Client: The target is Band 7 domain-containing protein: MWIFTKYGFVSVVQHNSIDGYFQVKSRVIGPLEILWPEHTVEVIDWADYRFRITLKKELVNSVLLKQIQGVQYTSFKDECRKDIDYHDELVKIWSIMHNYQMNMERKVA

The starting nanobody is: QVQLVESGGGLVQVGGSLRLSCVVSGSIFSKSLMGWYRQAPGKRREMVADIKHTGEALYAGSVKGRFTISRDNAKKTSYLQMNNVKPEDTGVYYCRLNYRGEYWGQGTQVTVSS

Predicted complex (target, then binder):
Amino acid sequence: MWIFTKYGFVSVVQHNSIDGYFQVKSRVIGPLEILWPEHTVEVIDWADYRFRITLKKELVNSVLLKQIQGVQYTSFKDECRKDIDYHDELVKIWSIMHNYQMNMERKVA
Amino acid sequence: QVQLVESGGGLVQVGGSLRLSCVVSGSIFSKSLMGWYRQAPGKRREMVADIKHTGEALYAGSVKGRFTISRDNAKKTSYLQMNNVKPEDTGVYYCRLNYRGEYWGQGTQVTVSS
């Protein structure tokens, strides 16, 4: 699952060898340190995702639930506008998904 | 600089026990994620166990209940206690430290004989 929080992007998958744990990944260290501040972020030099934390599923679920419960903004991109680098990537993602909508509407029409 | 030195590898009989040690030079040990990985011939290096600086231990399913990872912050040492070893535990065991970067030891050979 890919999740865009106001603190950054995280990828959440089942850990490939540890039952009861997720592997939580990001392209930058920031969202991992903000969301799980008491856990050391793993830095992997030669991996596709260089920043990772292995966490019990319950801890991941509880933190992500708090993120959704804390949504008070009416526009996600506007909430992120002060993080210029992240916001610029979010605008590109919006454009990709808008194009996806147009393509799918063309198939139905 | 950070250096990791493994010891304790060797030949062990099926069902036997072996204890691996990894001594770390440098000040970052107490903040680090410590781990043990292994590589069998013709296979990818795989995670065996990790231990967080808090003492929380994580195990691969294939070793859970048989292996125990521990750490001694005063001695800057990580340990892997291998009990009830199986032929599939044969391989080169690598100590790993992660703290704002990844550091590896040279590896120590473990061979499980029948």
């Amino acid at each position: 699952m890919w999740i865009f929080t106001k603190y950054g992007f995280v990828s959440v998958v089942q850990h490939n060898s540890i039952d009861g744990y997720f592997q939580v990944k990001s392209r930058v260290i920031g969202p991992l340190e903000i969301l799980w501040p008491e856990h050391t972020v793993e830095v992997i030099d030669w991996a596709d995702y260089r920043f990772r934390i292995t966490l019990k599923k319950e801890l991941v679920n509880s933190v992500l639930l708090k993120q959704i419960q804390g949504v008070q903004y009416t526009s996600f991109k506007d909430e992120c506008r002060k993080d210029i680098d992240y916001h610029d990537e979010l605008v590109k993602i919006w454009s990709i998904m808008h194009n996806y909508q147009m393509n799918m509407e063309r198939k139905v029409a | 600089q950070v250096q990791l030195v493994e010891s304790g590898g060797g030949l062990v009989q099926v069902g036997g026990s072996l204890r691996l040690s990894c001594v770390v030079s440098g000040s970052i040990f107490s903040k680090s994620l410590m781990g043990w990985y292994r590589q069998a011939p013709g296979k990818r290096r795989e995670m065996v166990a990790d231990i967080k600086h808090t003492g929380e231990a994580l195990y691969a399913g294939s070793v859970k209940g048989r292996f125990t990872i521990s750490r001694d912050n005063a001695k800057k040492t990580s340990y892997l206690q291998m009990n009830n070893v199986k032929p599939e535990d044969t391989g080169v065991y690598y100590c790993r430290l992660n703290y704002r970067g990844e550091y590896w030891g040279q590896g120590t050979q473990v061979t499980v004989s029948s």

Consultant: Every structure and binding outcome here is a computed prediction, not a measurement.

Client: Numbering sequentially along each chain, what do the nanobody substitutions A57->L and G101->N do?

Consultant: They are predicted to be damaging. A57 in CDR2 has no stable target contact, and G101 in CDR3 only grazes target V43. The variant has no reliable pose, and those sparse contacts don't explain why.

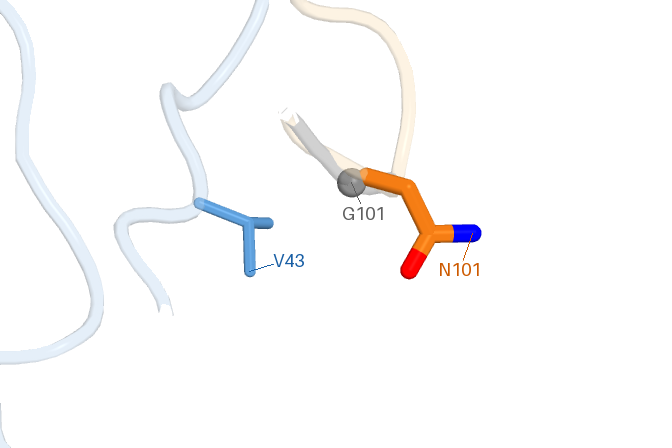
G101->N near target V43, with the old side chain gray, the new one orange and target residues blue. Throughout, dashed lines are the polar contacts of just the one model drawn; the text goes by what most predictions agree on, which may be fewer bonds.

Client: What about K52->T with N98->I?

Consultant: That pair is inferior by the score, with an uncertain pose. K52 in CDR2 hydrogen-bonds to target H39 and the backbone of target T54. N98 in CDR3 lies against target E42 and V43, bonding to the V43 backbone. Threonine may be too short, and isoleucine's side chain cannot hydrogen-bond.

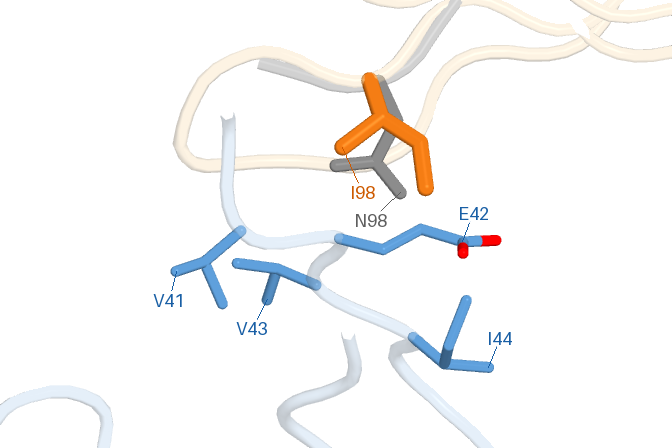
N98->I overlaid on the earlier pose, with target V41 to I44.

Client: And Y59->T with N98->G?

Consultant: The prediction is again damaging, with no dependable placement. Y59 in CDR2 only brushes target S17 and I18, while glycine removes the N98 side chain altogether. Either could matter.

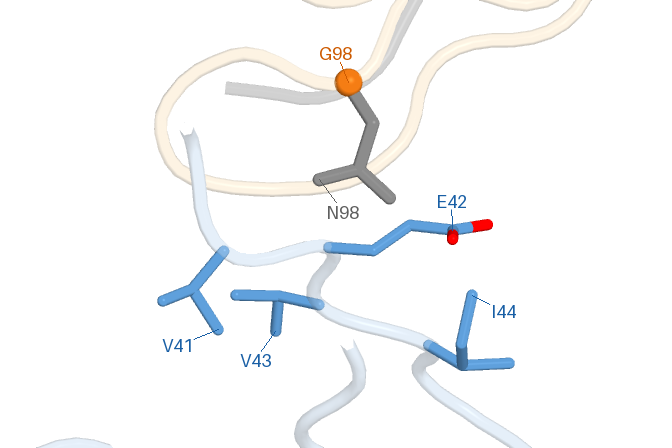
N98->G overlaid on the earlier pose, with target V41 to I44.

Client: How does L33->I fare?

Consultant: It is predicted to be advantageous and becomes the current lead. In CDR1, leucine rests on target E42, whereas isoleucine reaches target T40 too, perhaps because it branches nearer the backbone. A like-charge encounter between binder E102 and target D45 also disappears.

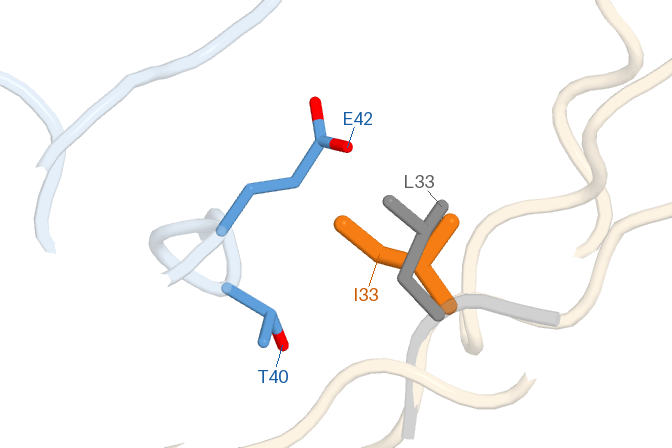
L33->I beside target T40 and E42.

Client: Suppose the next trial combines I33->L and G101->R?

Consultant: The result is inferior by the score. Leucine gives up the contact with target T40, and arginine, like glycine, only skims target V43. The reversal at 33 may be explanation enough.

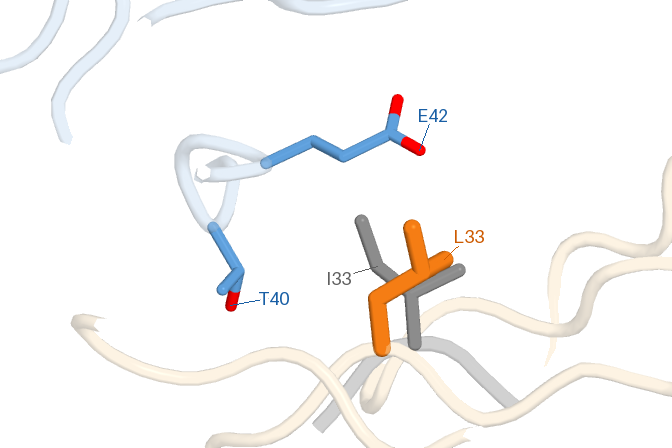
I33->L beside target T40 and E42.

Client: What does E56->Q do?

Consultant: It is predicted to be severely damaging. E56 in CDR2 hydrogen-bonds to target Y21, and with glutamine no trustworthy pose emerges. The two side chains are similar in size, so the negative charge probably matters, making a stronger acceptor for the tyrosine hydroxyl.

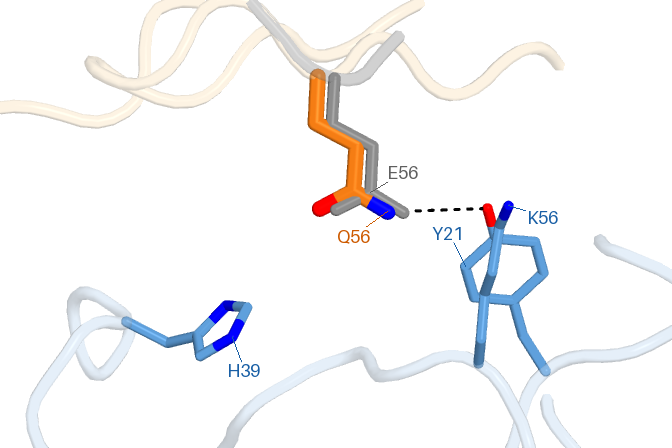
E56->Q with target Y21, H39 and K56.

Client: And E56->S together with R96->Y?

Consultant: Far inferior by the score, and the pose is unresolved. Serine lacks the reach and charge of E56, while tyrosine cannot reproduce the salt bridge from R96 in CDR3 to target E42. Their separate costs are unknown.

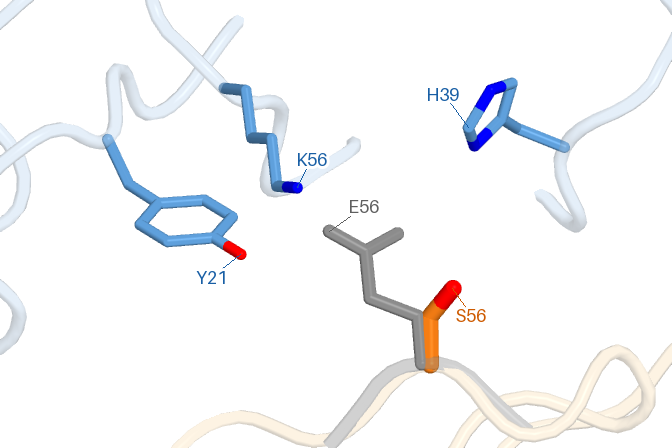
E56->S overlaid on the earlier pose, with target Y21, H39 and K56.

Client: What comes of K31->S with N98->K?

Consultant: Heavy damage is predicted, with no convincing pose. K31 in CDR1 bonds to target T40 through its own backbone, which serine retains. Suspicion therefore leans toward lysine fitting poorly where N98 meets target E42 and V43, though neither substitution is isolated.

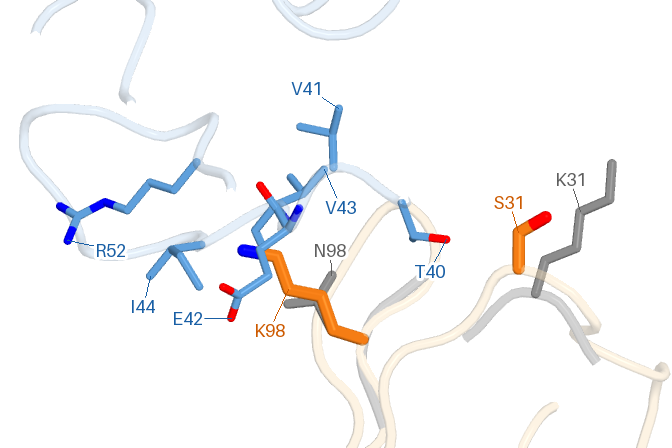
N98->K and K31->S overlaid on the earlier pose, with target T40 to I44 and R52.

Client: How about I33->L with R100->Y?

Consultant: This trial is far inferior by the score. R100 in CDR3 forms a salt bridge with E33 on a target helix, and I33 contacts target T40 and E42. Other designs with leucine at 33 keep a pose and this one doesn't, which suggests the arginine matters.

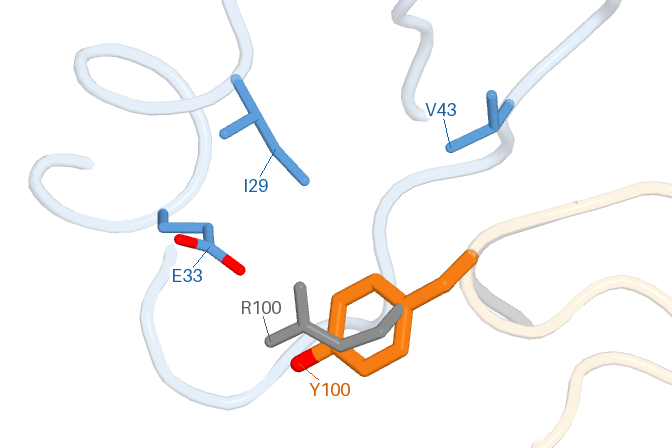
R100->Y overlaid on the earlier pose, with target I29, E33 and V43.

Client: Next, I33->S and K52->Y?

Consultant: They are predicted to be very damaging, leaving the placement uncertain. Serine offers little surface to target T40 and E42, and a rigid ring probably cannot mimic lysine's bonds to target H39 and T54.

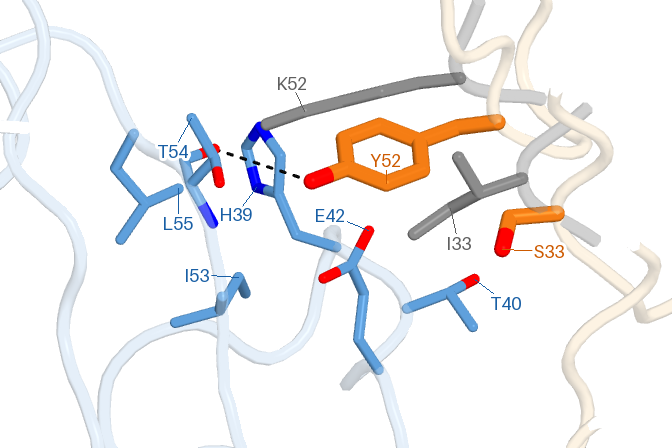
K52->Y and I33->S with target H39, T40, E42 and I53 to L55.

Client: What of Y99->H with E102->V?

Consultant: By the score it is much inferior, and no reliable pose is found. In CDR3, Y99 grazes target T40, and E102 grazes target V43 and I44. Such light contacts don't account for the loss.

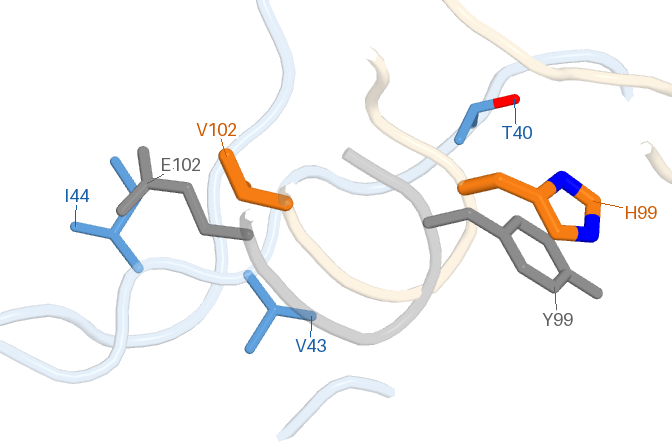
E102->V and Y99->H near target T40, V43 and I44.

Client: And R96->N with E102->W?

Consultant: The predicted damage is large, and the pose is in doubt. Short, neutral asparagine cannot form the salt bridge to target E42, while tryptophan adds bulk near target V43 and I44. Either might be responsible.

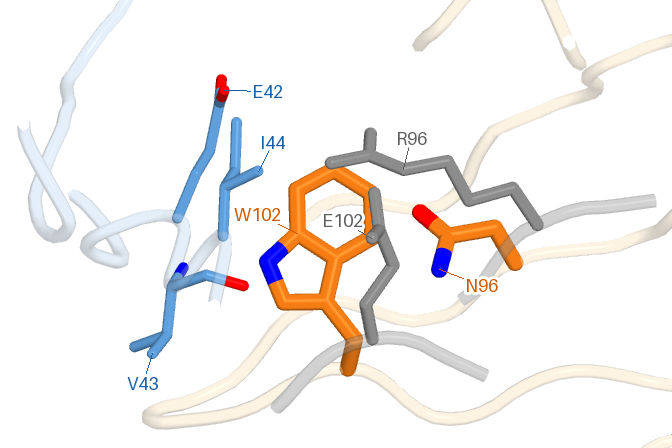
E102->W and R96->N with target E42, V43 and I44.

Client: What happens with K52->Y and N98->Y?

Consultant: The variant is far inferior by the score and cannot be placed with confidence. Large rings replace the side chains that bond to target H39 and the backbone at target T54 and V43, plausibly disrupting both sites.

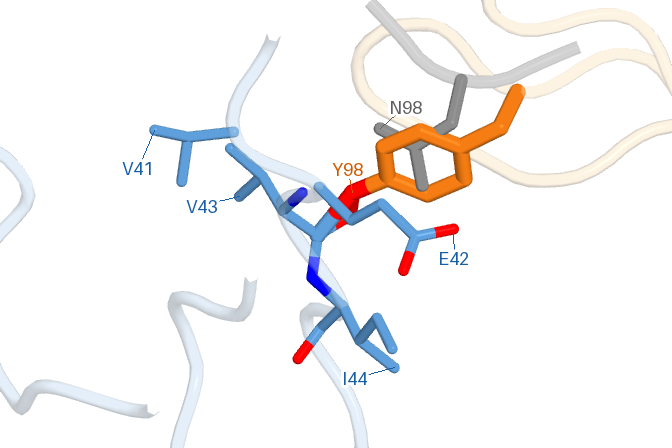
N98->Y with target V41 to I44.

Client: How do T54->P and L58->F do in CDR2?

Consultant: Together they are predicted to be advantageous, and both enter the current lead. Binder T54 only brushes target E38, and proline makes no lasting contact. F58 keeps leucine's contacts with target I18 and Y21, a patch that should suit an aromatic ring, but loses target T54. Meanwhile K52 trades its hydrogen bonds for a salt bridge to target E42 and packing against target T54. The credit cannot be divided.

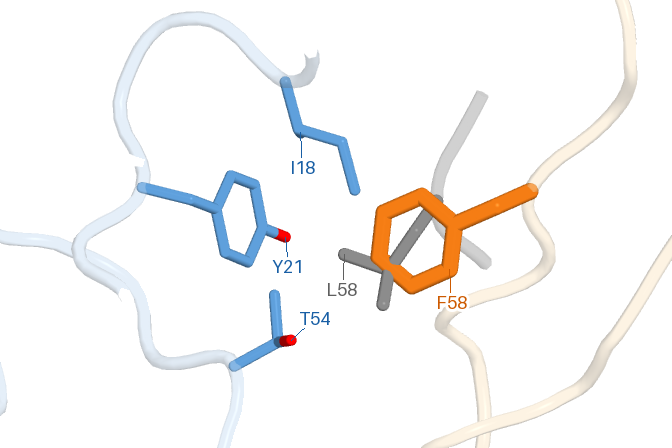
L58->F with target I18, Y21 and T54.

Client: Then K52->Q with H53->N?

Consultant: That is inferior by the score, so neither is kept. Q52 loses the salt bridge and hardly reaches target T54. In place of histidine's packing on target H39, N53 gains hydrogen bonds to target T40. Binder E56 also pairs with target K56, and P54 and F58 add packing. Losing the lysine may outweigh all this.

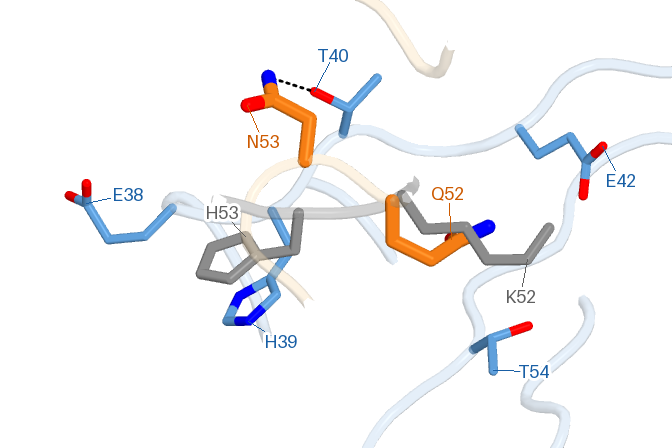
H53->N and K52->Q with target E38, H39, T40, E42 and T54.

Client: And H53->N with P54->T?

Consultant: This combination is predicted to be advantageous and becomes the current lead. N53 hydrogen-bonds to the backbone of target E38 and T40, and further bonds to and nestles against T40. The restored threonine takes over the packing on target H39. K52 returns from its salt bridge to its original hydrogen bonds, and F58 reaches target T54. A compact amide seems to suit this loop, though both substitutions may contribute.

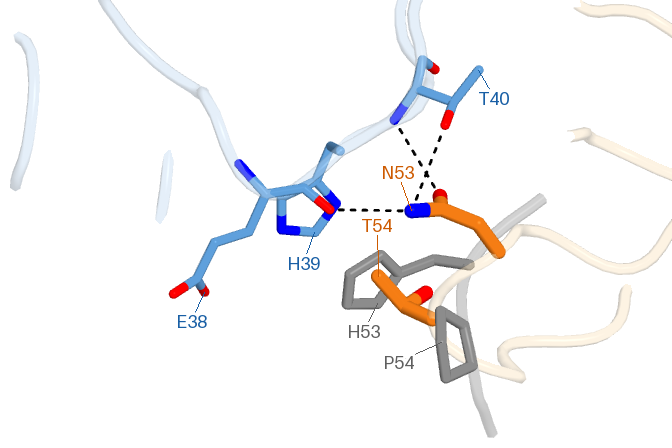
H53->N and P54->T with target E38, H39 and T40.

Client: What about N53->L with F58->D?

Consultant: Severe damage is predicted, with no credible pose. Leucine cannot make asparagine's side-chain bonds to the target loop, and aspartate puts a charge where F58 covers target I18, Y21 and T54. Both are plausible causes.

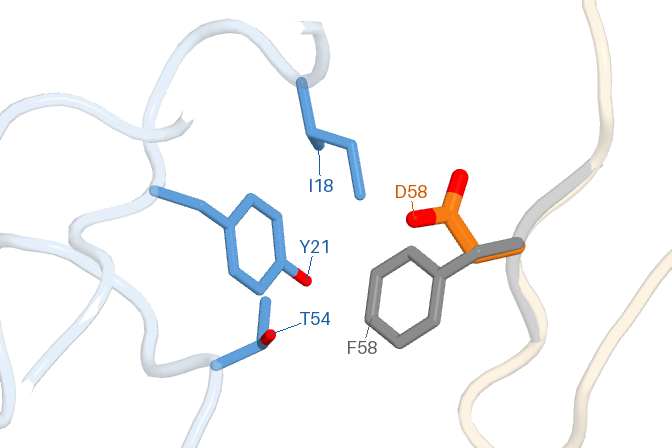
F58->D overlaid on the earlier pose, with target I18, Y21 and T54.

Client: Which design is best overall?

Consultant: The one carrying L33->I, H53->N and L58->F. It is far superior to the start by the score, although its predicted interface is only moderately certain.

Its sequence is: QVQLVESGGGLVQVGGSLRLSCVVSGSIFSKSIMGWYRQAPGKRREMVADIKNTGEAFYAGSVKGRFTISRDNAKKTSYLQMNNVKPEDTGVYYCRLNYRGEYWGQGTQVTVSS

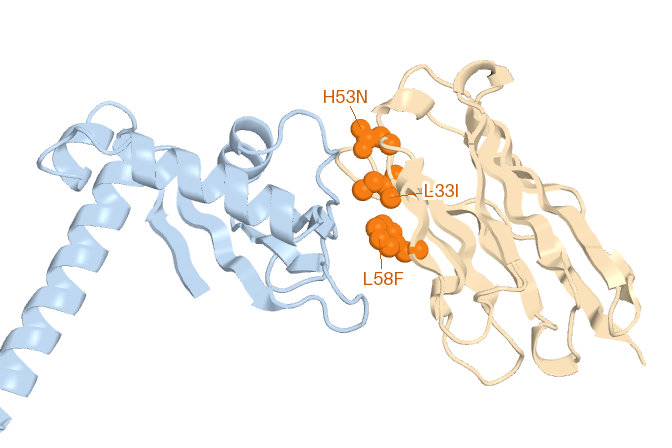
The final complex, with the target pale blue, the binder pale orange and side chains that differ from the start as orange spheres.

Client: What does this target want from a binder?

Consultant: The predictions favor a hydrogen-bond network along the target stretch from E38 to V43, supplied by the binder's K31 backbone, a long positive side chain at 52, and compact amides at 53 and 98. They favor packing from isoleucine at 33 on target T40 and E42, threonine at 54 on target H39, and a hydrophobic residue such as phenylalanine at 58 on target I18, Y21 and T54. Charge appears important too: glutamate at 56 for target Y21, and arginines at 96 and 100 for target E42 and E33.

They disfavor removing those charges, replacing K52 or N98, or putting an acid on the hydrophobic patch. Most of that evidence comes from paired substitutions, and only the preferences for I33 and E56 rest on single ones.